Engineer: The target is the NAC-A/B domain of the nascent polypeptide-associated complex protein from Thermoplasma acidophilum: RMNSREMRRLMAQMGIKSTEMDDVTKVIFKGKTKDYVIDNAQVTMIEAQGVKTFQVVGTMREVPKEPEE

The starting design is a nanobody, numbered sequentially rather than by antibody conventions: DVQLVESGGGLVQPGGSLRLSCAYSGSIFSILLVDWYRQAPGKERELVAGILVLGASYADSTNYADSVKGRFTISRDSAKNTVYLQMNSLKPEDTAVYYCNAIQLVIREWYDYWGQGTQVTVSS

The predicted pose of the binder on its target:
């Protein structure tokens, strides 16, 4: 496990920004044939060079396609 | 539970080239960064180059120490779980043990893993 000081230094050197998205409680992946839902998801956004990537952690369930709206 | 193995070090003359490899294995899901560090005798370990994996459809984000820009190139082969450091125009000042480092994010906690190092010696 990295300490906070080491992590901040590395992020600055690599041009990386990490954001804990605490206001997100659910993530829905809308697939071609079904959707996937993660309730109580823990989401961390990692941003570099203007690109955003996301780590999503939680228990996933498959569901029928959600209606378009 | 990530293992890193460096290879490719050796003795070269000034102006020569080497390619270092870092193979990673084990619980490698969510490895986000792979970096090369080096430590010369009597000096502190320093970051040489790093690569952030941005996904299959995007070019990786790379960063270099000023002392190696234009001479060293970091790259990866995702099919082989291997990161490379191509070192060109080597100088005596590049002599060091080179370490591979991997950074993993697991449930909002950051973990690092280190290889055992590979010696690079640039000498006449």
């Amino acid at each position: 496990r990295m300490n906070s000081r080491e992590m901040r230094r590395l992020m600055a050197q690599m041009g990386i920004k990490s954001t804990e998205m605490d206001d997100v409680t659910k993530v829905i992946f809308k697939g071609k044939t079904k959707d996937y839902v993660i309730d109580n998801a823990q989401v961390t956004m990692i941003e570099a060079q203007g690109v955003k990537t996301f780590q999503v952690v939680g228990t996933m369930r498959e569901v029928p396609k959600e209606p378009e709206e | 539970d990530v293992q890193l193995v460096e290879s490719g070090g050796g003795l070269v003359q000034p102006g020569g080239s080497l390619r270092l490899s870092c193979a990673y294995s084990g619980s490698i899901f969510s490895i986000l960064l792979v970096d090369w560090y080096r430590q010369a005798p009597g000096k502190e370990r320093e970051l040489v180059a790093g690569i952030l994996v941005l996904g299959a459809s995007y070019a990786d984000s790379t960063n270099y120490a000023d002392s190696v820009k234009g001479r060293f190139t970091i790259s990866r082969d995702s099919a082989k779980n291997t990161v490379y450091l191509q070192m060109n125009s080597l100088k005596p000042e590049d002599t060091a043990v080179y370490y591979c480092n991997a950074i993993q994010l697991v449930i909002r906690e950051w973990y690092d893993y280190w290889g055992q190092g590979t010696q690079v010696t640039v000498s006449s």

How does it sit?

Analyst: Its CDR1 residue L33 rests on target L10, M14 and I16, while Y58 in CDR2 meets target V51. In CDR3, L105 and I107 lie against the target's strands, R108 forms salt bridges with target E20 and D22, and W110 nestles among target M2, M7, M11 and I46. All structures and outcomes here are computed predictions and may not reflect real binding.

Engineer: With that as our template, what's Y58T/E109D/W110L likely to do to binding?

Analyst: Likely diminish it sharply. The candidate has no reliable pose. Shrinking W110 could weaken its methionine contacts, and shortening E109 could strain its salt bridge to target R1, but the swaps can't be separated.

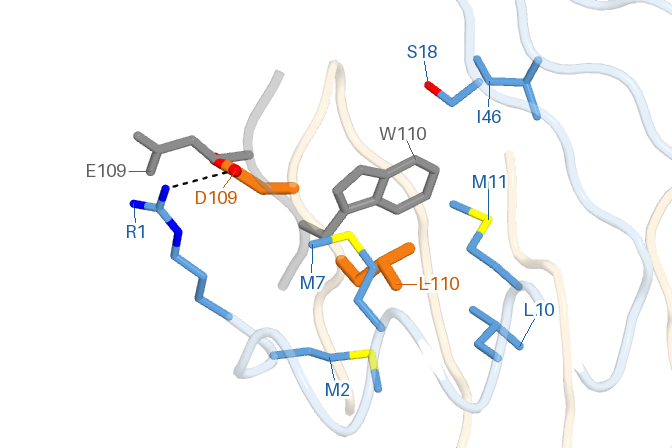
W110L and E109D near target R1, M2, M7 and M11, with old side chains gray, new ones orange and target residues blue. Throughout, dashed lines are the polar contacts of just the one model drawn; a bond that most other predictions lack is treated as absent in the text.

Engineer: After Y58F/R108E/Y111N, does predicted binding go down?

Analyst: Yes, and the pose becomes uncertain. Glutamate at 108 would face the acidic target E20 and D22, so repulsion is plausible, though the other swaps may contribute.

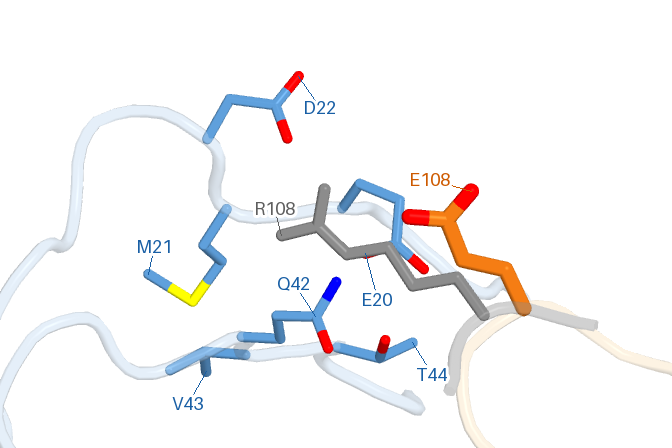
R108E beside target E20 and D22.

Engineer: Does R108K/E109D retain, exceed or fall short of the template's predicted binding?

Analyst: It falls short. K108 still touches target E20 but loses both salt bridges and arginine's hydrogen bond to the target V43 backbone. D109 keeps its bridge to target R1, while binder D112 ends up near the like-charged target E6. Preserving charge doesn't guarantee preserving contacts.

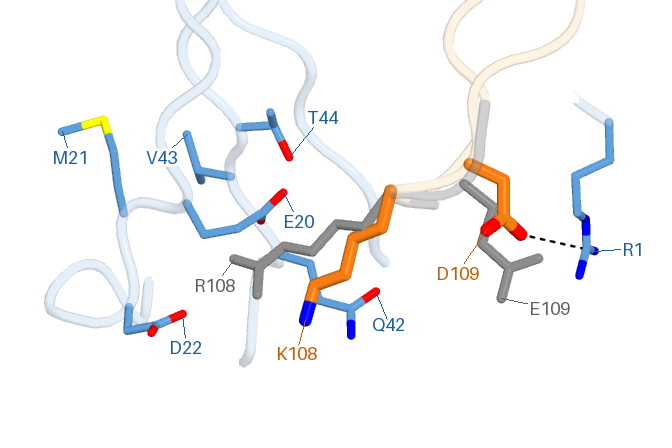
R108K and E109D with target R1, E20, D22 and V43.

Engineer: What should Y58N do to binding?

Analyst: Likely nothing much. Tyrosine's contact with target V51 disappears, and asparagine finds no lasting partner, suggesting that this lone contact contributes little.

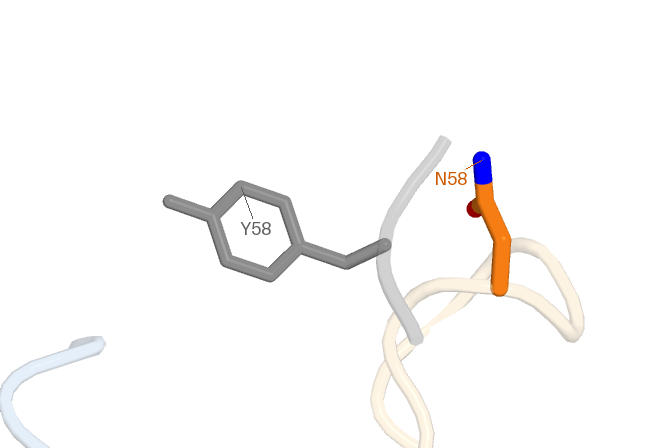
Y58N, with the old binder laid onto the new pose and no target residue close enough to draw.

Engineer: Is binding expected to drop with L33I/L54P/Y111W?

Analyst: No, it stays about level. I33 keeps target I16 but lets go of L10 and M14. Proline gives up only leucine's glancing touch on target A48 and T53, and W111 meets target R1 as tyrosine does. The template stands.

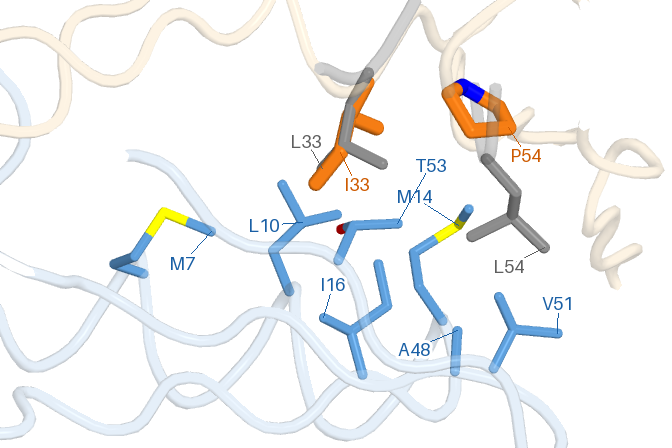
L33I and L54P near target L10, M14, I16, A48 and T53.

Engineer: How does L105I compare with the template?

Analyst: Its predicted binding falls short, with no dependable pose. L105 lies against target T44 and Q55 and makes a backbone hydrogen bond to Q55. Isoleucine branches closer to the backbone, which may fit poorly there.

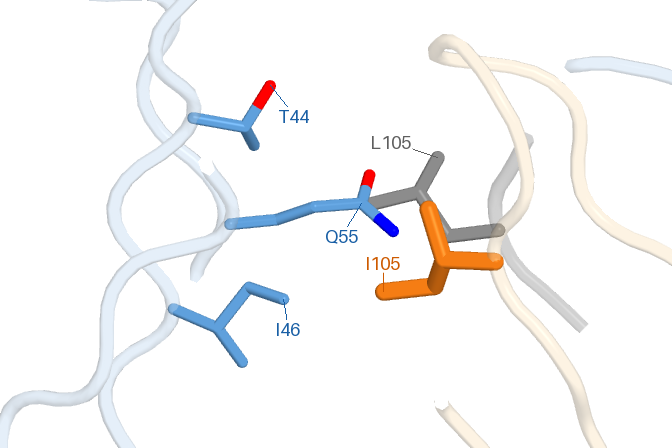
L105I beside target T44, I46 and Q55.

Engineer: What's the likely effect of D35F/L105T/E109I?

Analyst: Weaker predicted binding, without a settled pose. Threonine again branches early at 105. However, I109 also cannot form a salt bridge with target R1, and F35 adds bulk where aspartate only grazes target L10 and M14.

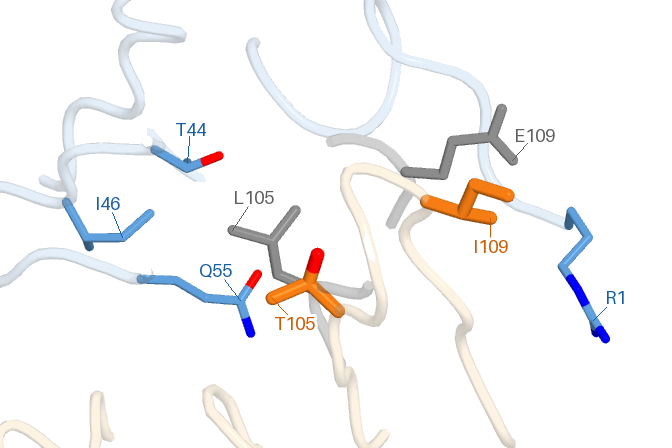
L105T and E109I with target R1, T44, I46 and Q55.

Engineer: Does L54Y/Y58W/W110K lower predicted binding?

Analyst: No, it goes up, and this becomes the template. Y54 reaches target I46 and hydrogen-bonds to T53. W58 spreads across target A48, Q49, V51 and T53. K110 keeps only target M7 and M11. Elsewhere, binder S30 gains a hydrogen bond to target Q55, while L105 loses its packing on target T44 and Q55. The broader aromatic coverage may outweigh the losses, though no swap is isolated.

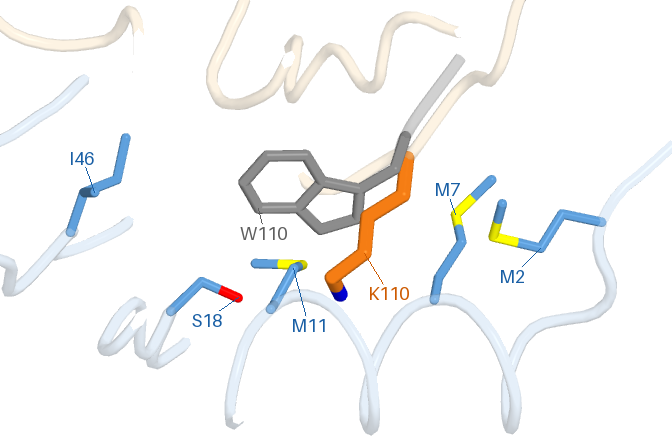
W110K near target M2, M7, M11 and I46.

Engineer: Does Y54F/Y111W match, beat or trail this new template?

Analyst: It trails in predicted binding. The binder's F54 touches more target residues but lacks the hydroxyl that bonds to T53. W111 picks up target R1, and binder L32, L33 and L52 each lose a contact. The missing hydrogen bond is a plausible cause, but unproven.

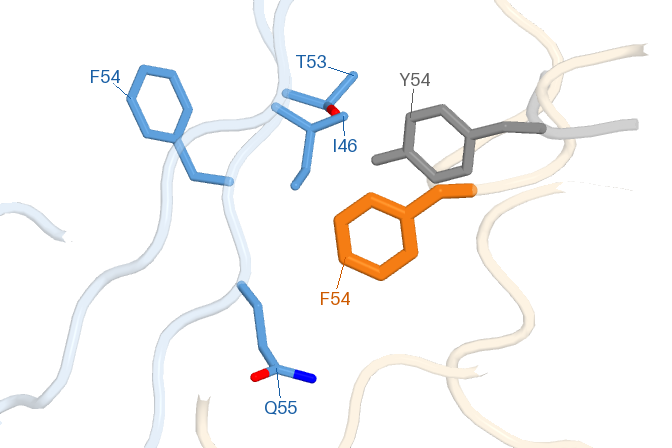
Y54F against target I46, T53, F54 and Q55.

Engineer: What's G50R/D112L likely to do?

Analyst: Likely diminish binding. R50 reaches target L10 and M14, but brings a charge to a greasy patch. In the template, D112 contacts target R1, M2 and M7 and hydrogen-bonds to the M2 backbone, whereas leucine only brushes them. Either swap could be responsible.

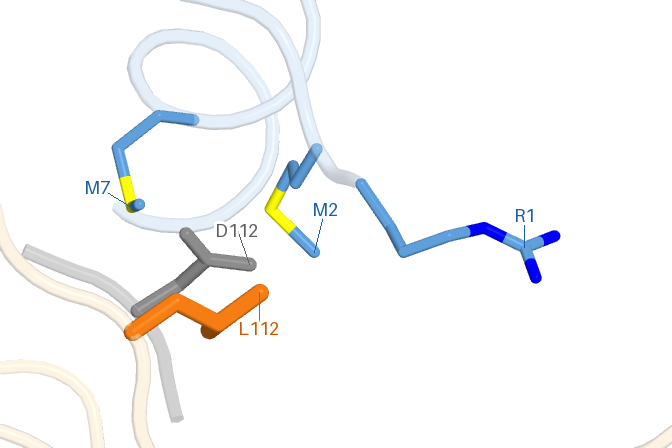
D112L near target R1, M2 and M7.

Engineer: With S30G/L32Y/R108L, does predicted binding decline?

Analyst: Yes, steeply, and no convincing pose emerges. Glycine lacks serine's hydroxyl for bonding to target Q55, tyrosine may crowd target I16, and leucine cannot pair with target E20 and D22. Their shares are unknown.

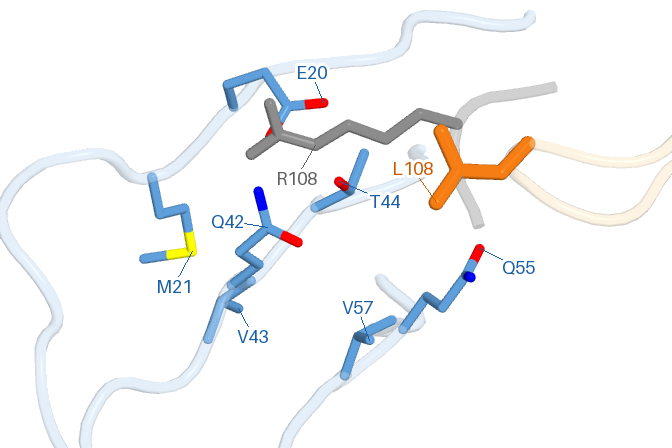
R108L near target E20, V43 and T44.

Engineer: Where does I51L/Y54N/L105V stand against the template?

Analyst: Far short in predicted binding, with the pose unresolved. I51 only skims target M14, so the likelier costs are losing Y54's ring and putting another early-branching residue at 105, where leucine now rests on target I46.

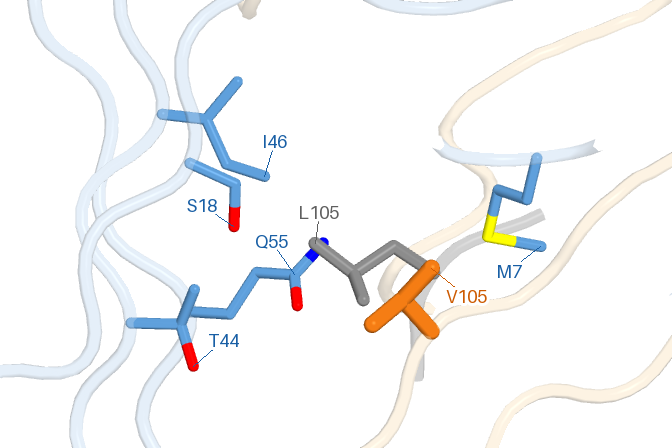
L105V beside target T44, I46 and Q55.

Engineer: What might V106I do to binding?

Analyst: Likely enhance it, so it joins the template. Both side chains only graze target Q55, so direct contact doesn't explain the gain. The neighboring binder I107 now packs against target Q42 and Q55, suggesting a better-seated loop.

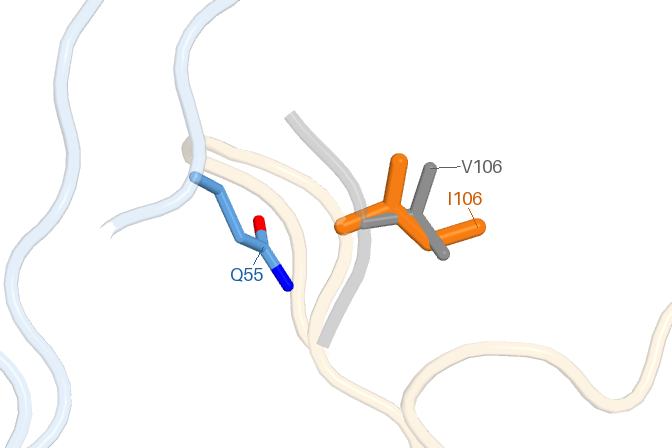
V106I next to target Q55.

Engineer: Does I107L/R108K bring predicted binding down?

Analyst: No, it stays roughly level, and the template is unchanged. L107 loses side-chain contact with target Q55 but keeps Q42, V57 and the backbone hydrogen bonds to T44 and Q55. Lysine drops arginine's hydrogen bonds and its bridge to target E20, yet this time retains the one to D22, which may suffice.

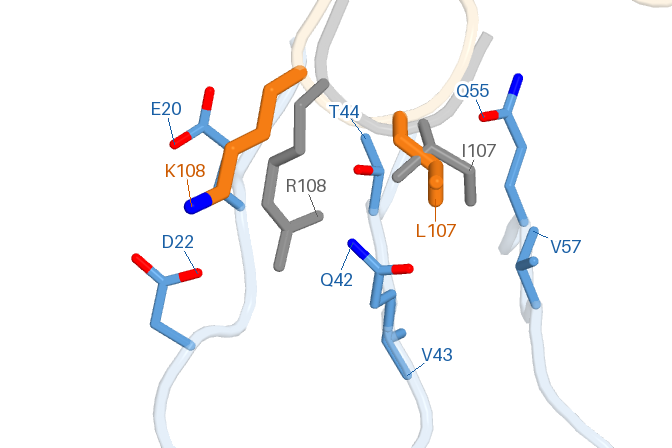
I107L and R108K with target E20, D22, Q42, Q55 and V57.

Engineer: Does G50Y/K110L retain, exceed or fall short of the template's binding?

Analyst: It's predicted to exceed it, and both swaps carry forward. Where glycine scarcely reaches target M14, tyrosine covers L10 and M14 and hydrogen-bonds to Q13. L110 keeps target M7 and M11 and adds R8. Both seem suited to this largely hydrophobic helix, though the credit can't be divided. Leucine at 110 also appears in the first candidate, so its surroundings evidently matter.

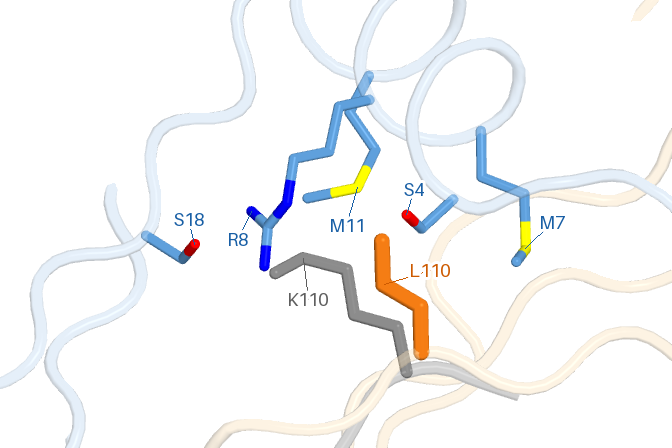
K110L against target M7, R8 and M11.

Engineer: What's R108D expected to do?

Analyst: Likely diminish binding severely, leaving no trustworthy pose. This single swap replaces the partner of target E20 and D22 with a short acid, strongly suggesting that the charge pairing matters.

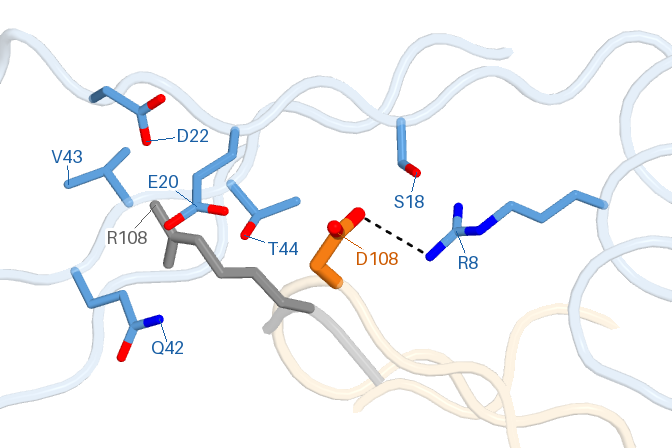
R108D near target E20 and D22.

Engineer: After L52F, is predicted binding lower?

Analyst: Yes, it's lower. Phenylalanine keeps leucine's contacts with target M14, I16 and Q49 and adds A48. The contacts don't explain the drop, although the rigid ring may fit less comfortably.

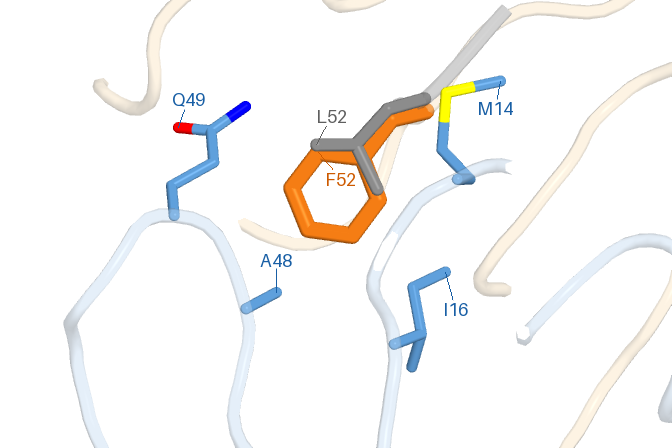
L52F among target M14, I16, A48 and Q49.

Engineer: How does W58A/L110E measure up to the template?

Analyst: It falls far short in the prediction. Alanine gives up all of tryptophan's packing. E110 gains a salt bridge to target R8 but sets a charge against M7 and M11. Binder L52 and I107 also lose contacts. The new bridge apparently can't compensate.

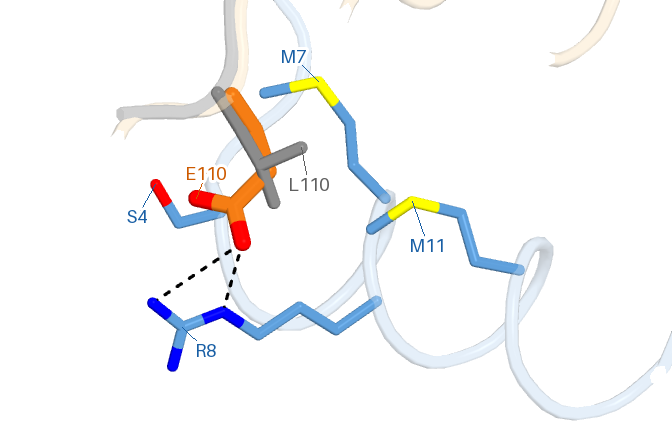
L110E near target M7, R8 and M11.

Engineer: Which design comes out best overall?

Analyst: The one carrying G50Y/L54Y/Y58W/V106I/W110L: DVQLVESGGGLVQPGGSLRLSCAYSGSIFSILLVDWYRQAPGKERELVAYILVYGASWADSTNYADSVKGRFTISRDSAKNTVYLQMNSLKPEDTAVYYCNAIQLIIRELYDYWGQGTQVTVSS

Its predicted binding is far better than the starting design's, with moderate confidence in the interface.

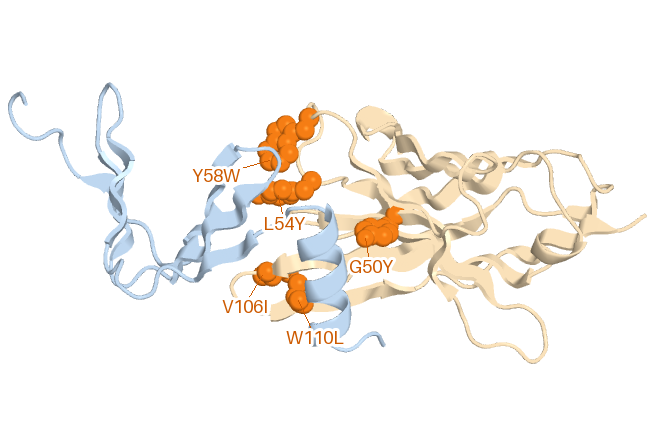
The whole final complex, with the target pale blue, the binder pale orange and side chains that differ from the start as orange spheres.

Engineer: So what does this target want from a binder?

Analyst: The predictions favor hydrophobic coverage of its helix and the adjoining I16, supplied by binder L32, L33, Y50, L52, I103 and L110. They favor aromatics at binder 54 and 58 over target I46 to T53, probably with a hydroxyl at 54.

In CDR3, they favor leucine at 105, isoleucine at 106, and isoleucine or leucine at 107, with the backbone bonded to target T44 and Q55. Binder 108 needs a positive side chain that reaches target E20 or D22, most dependably arginine, and D112 appears useful against the target's N-terminus.

They argue against an acid at binder 108, early branching at 105 and phenylalanine at 52. With less certainty, since these swaps come with others, they disfavor charge at 50, glutamate at 110 and trimming back Y54 or W58.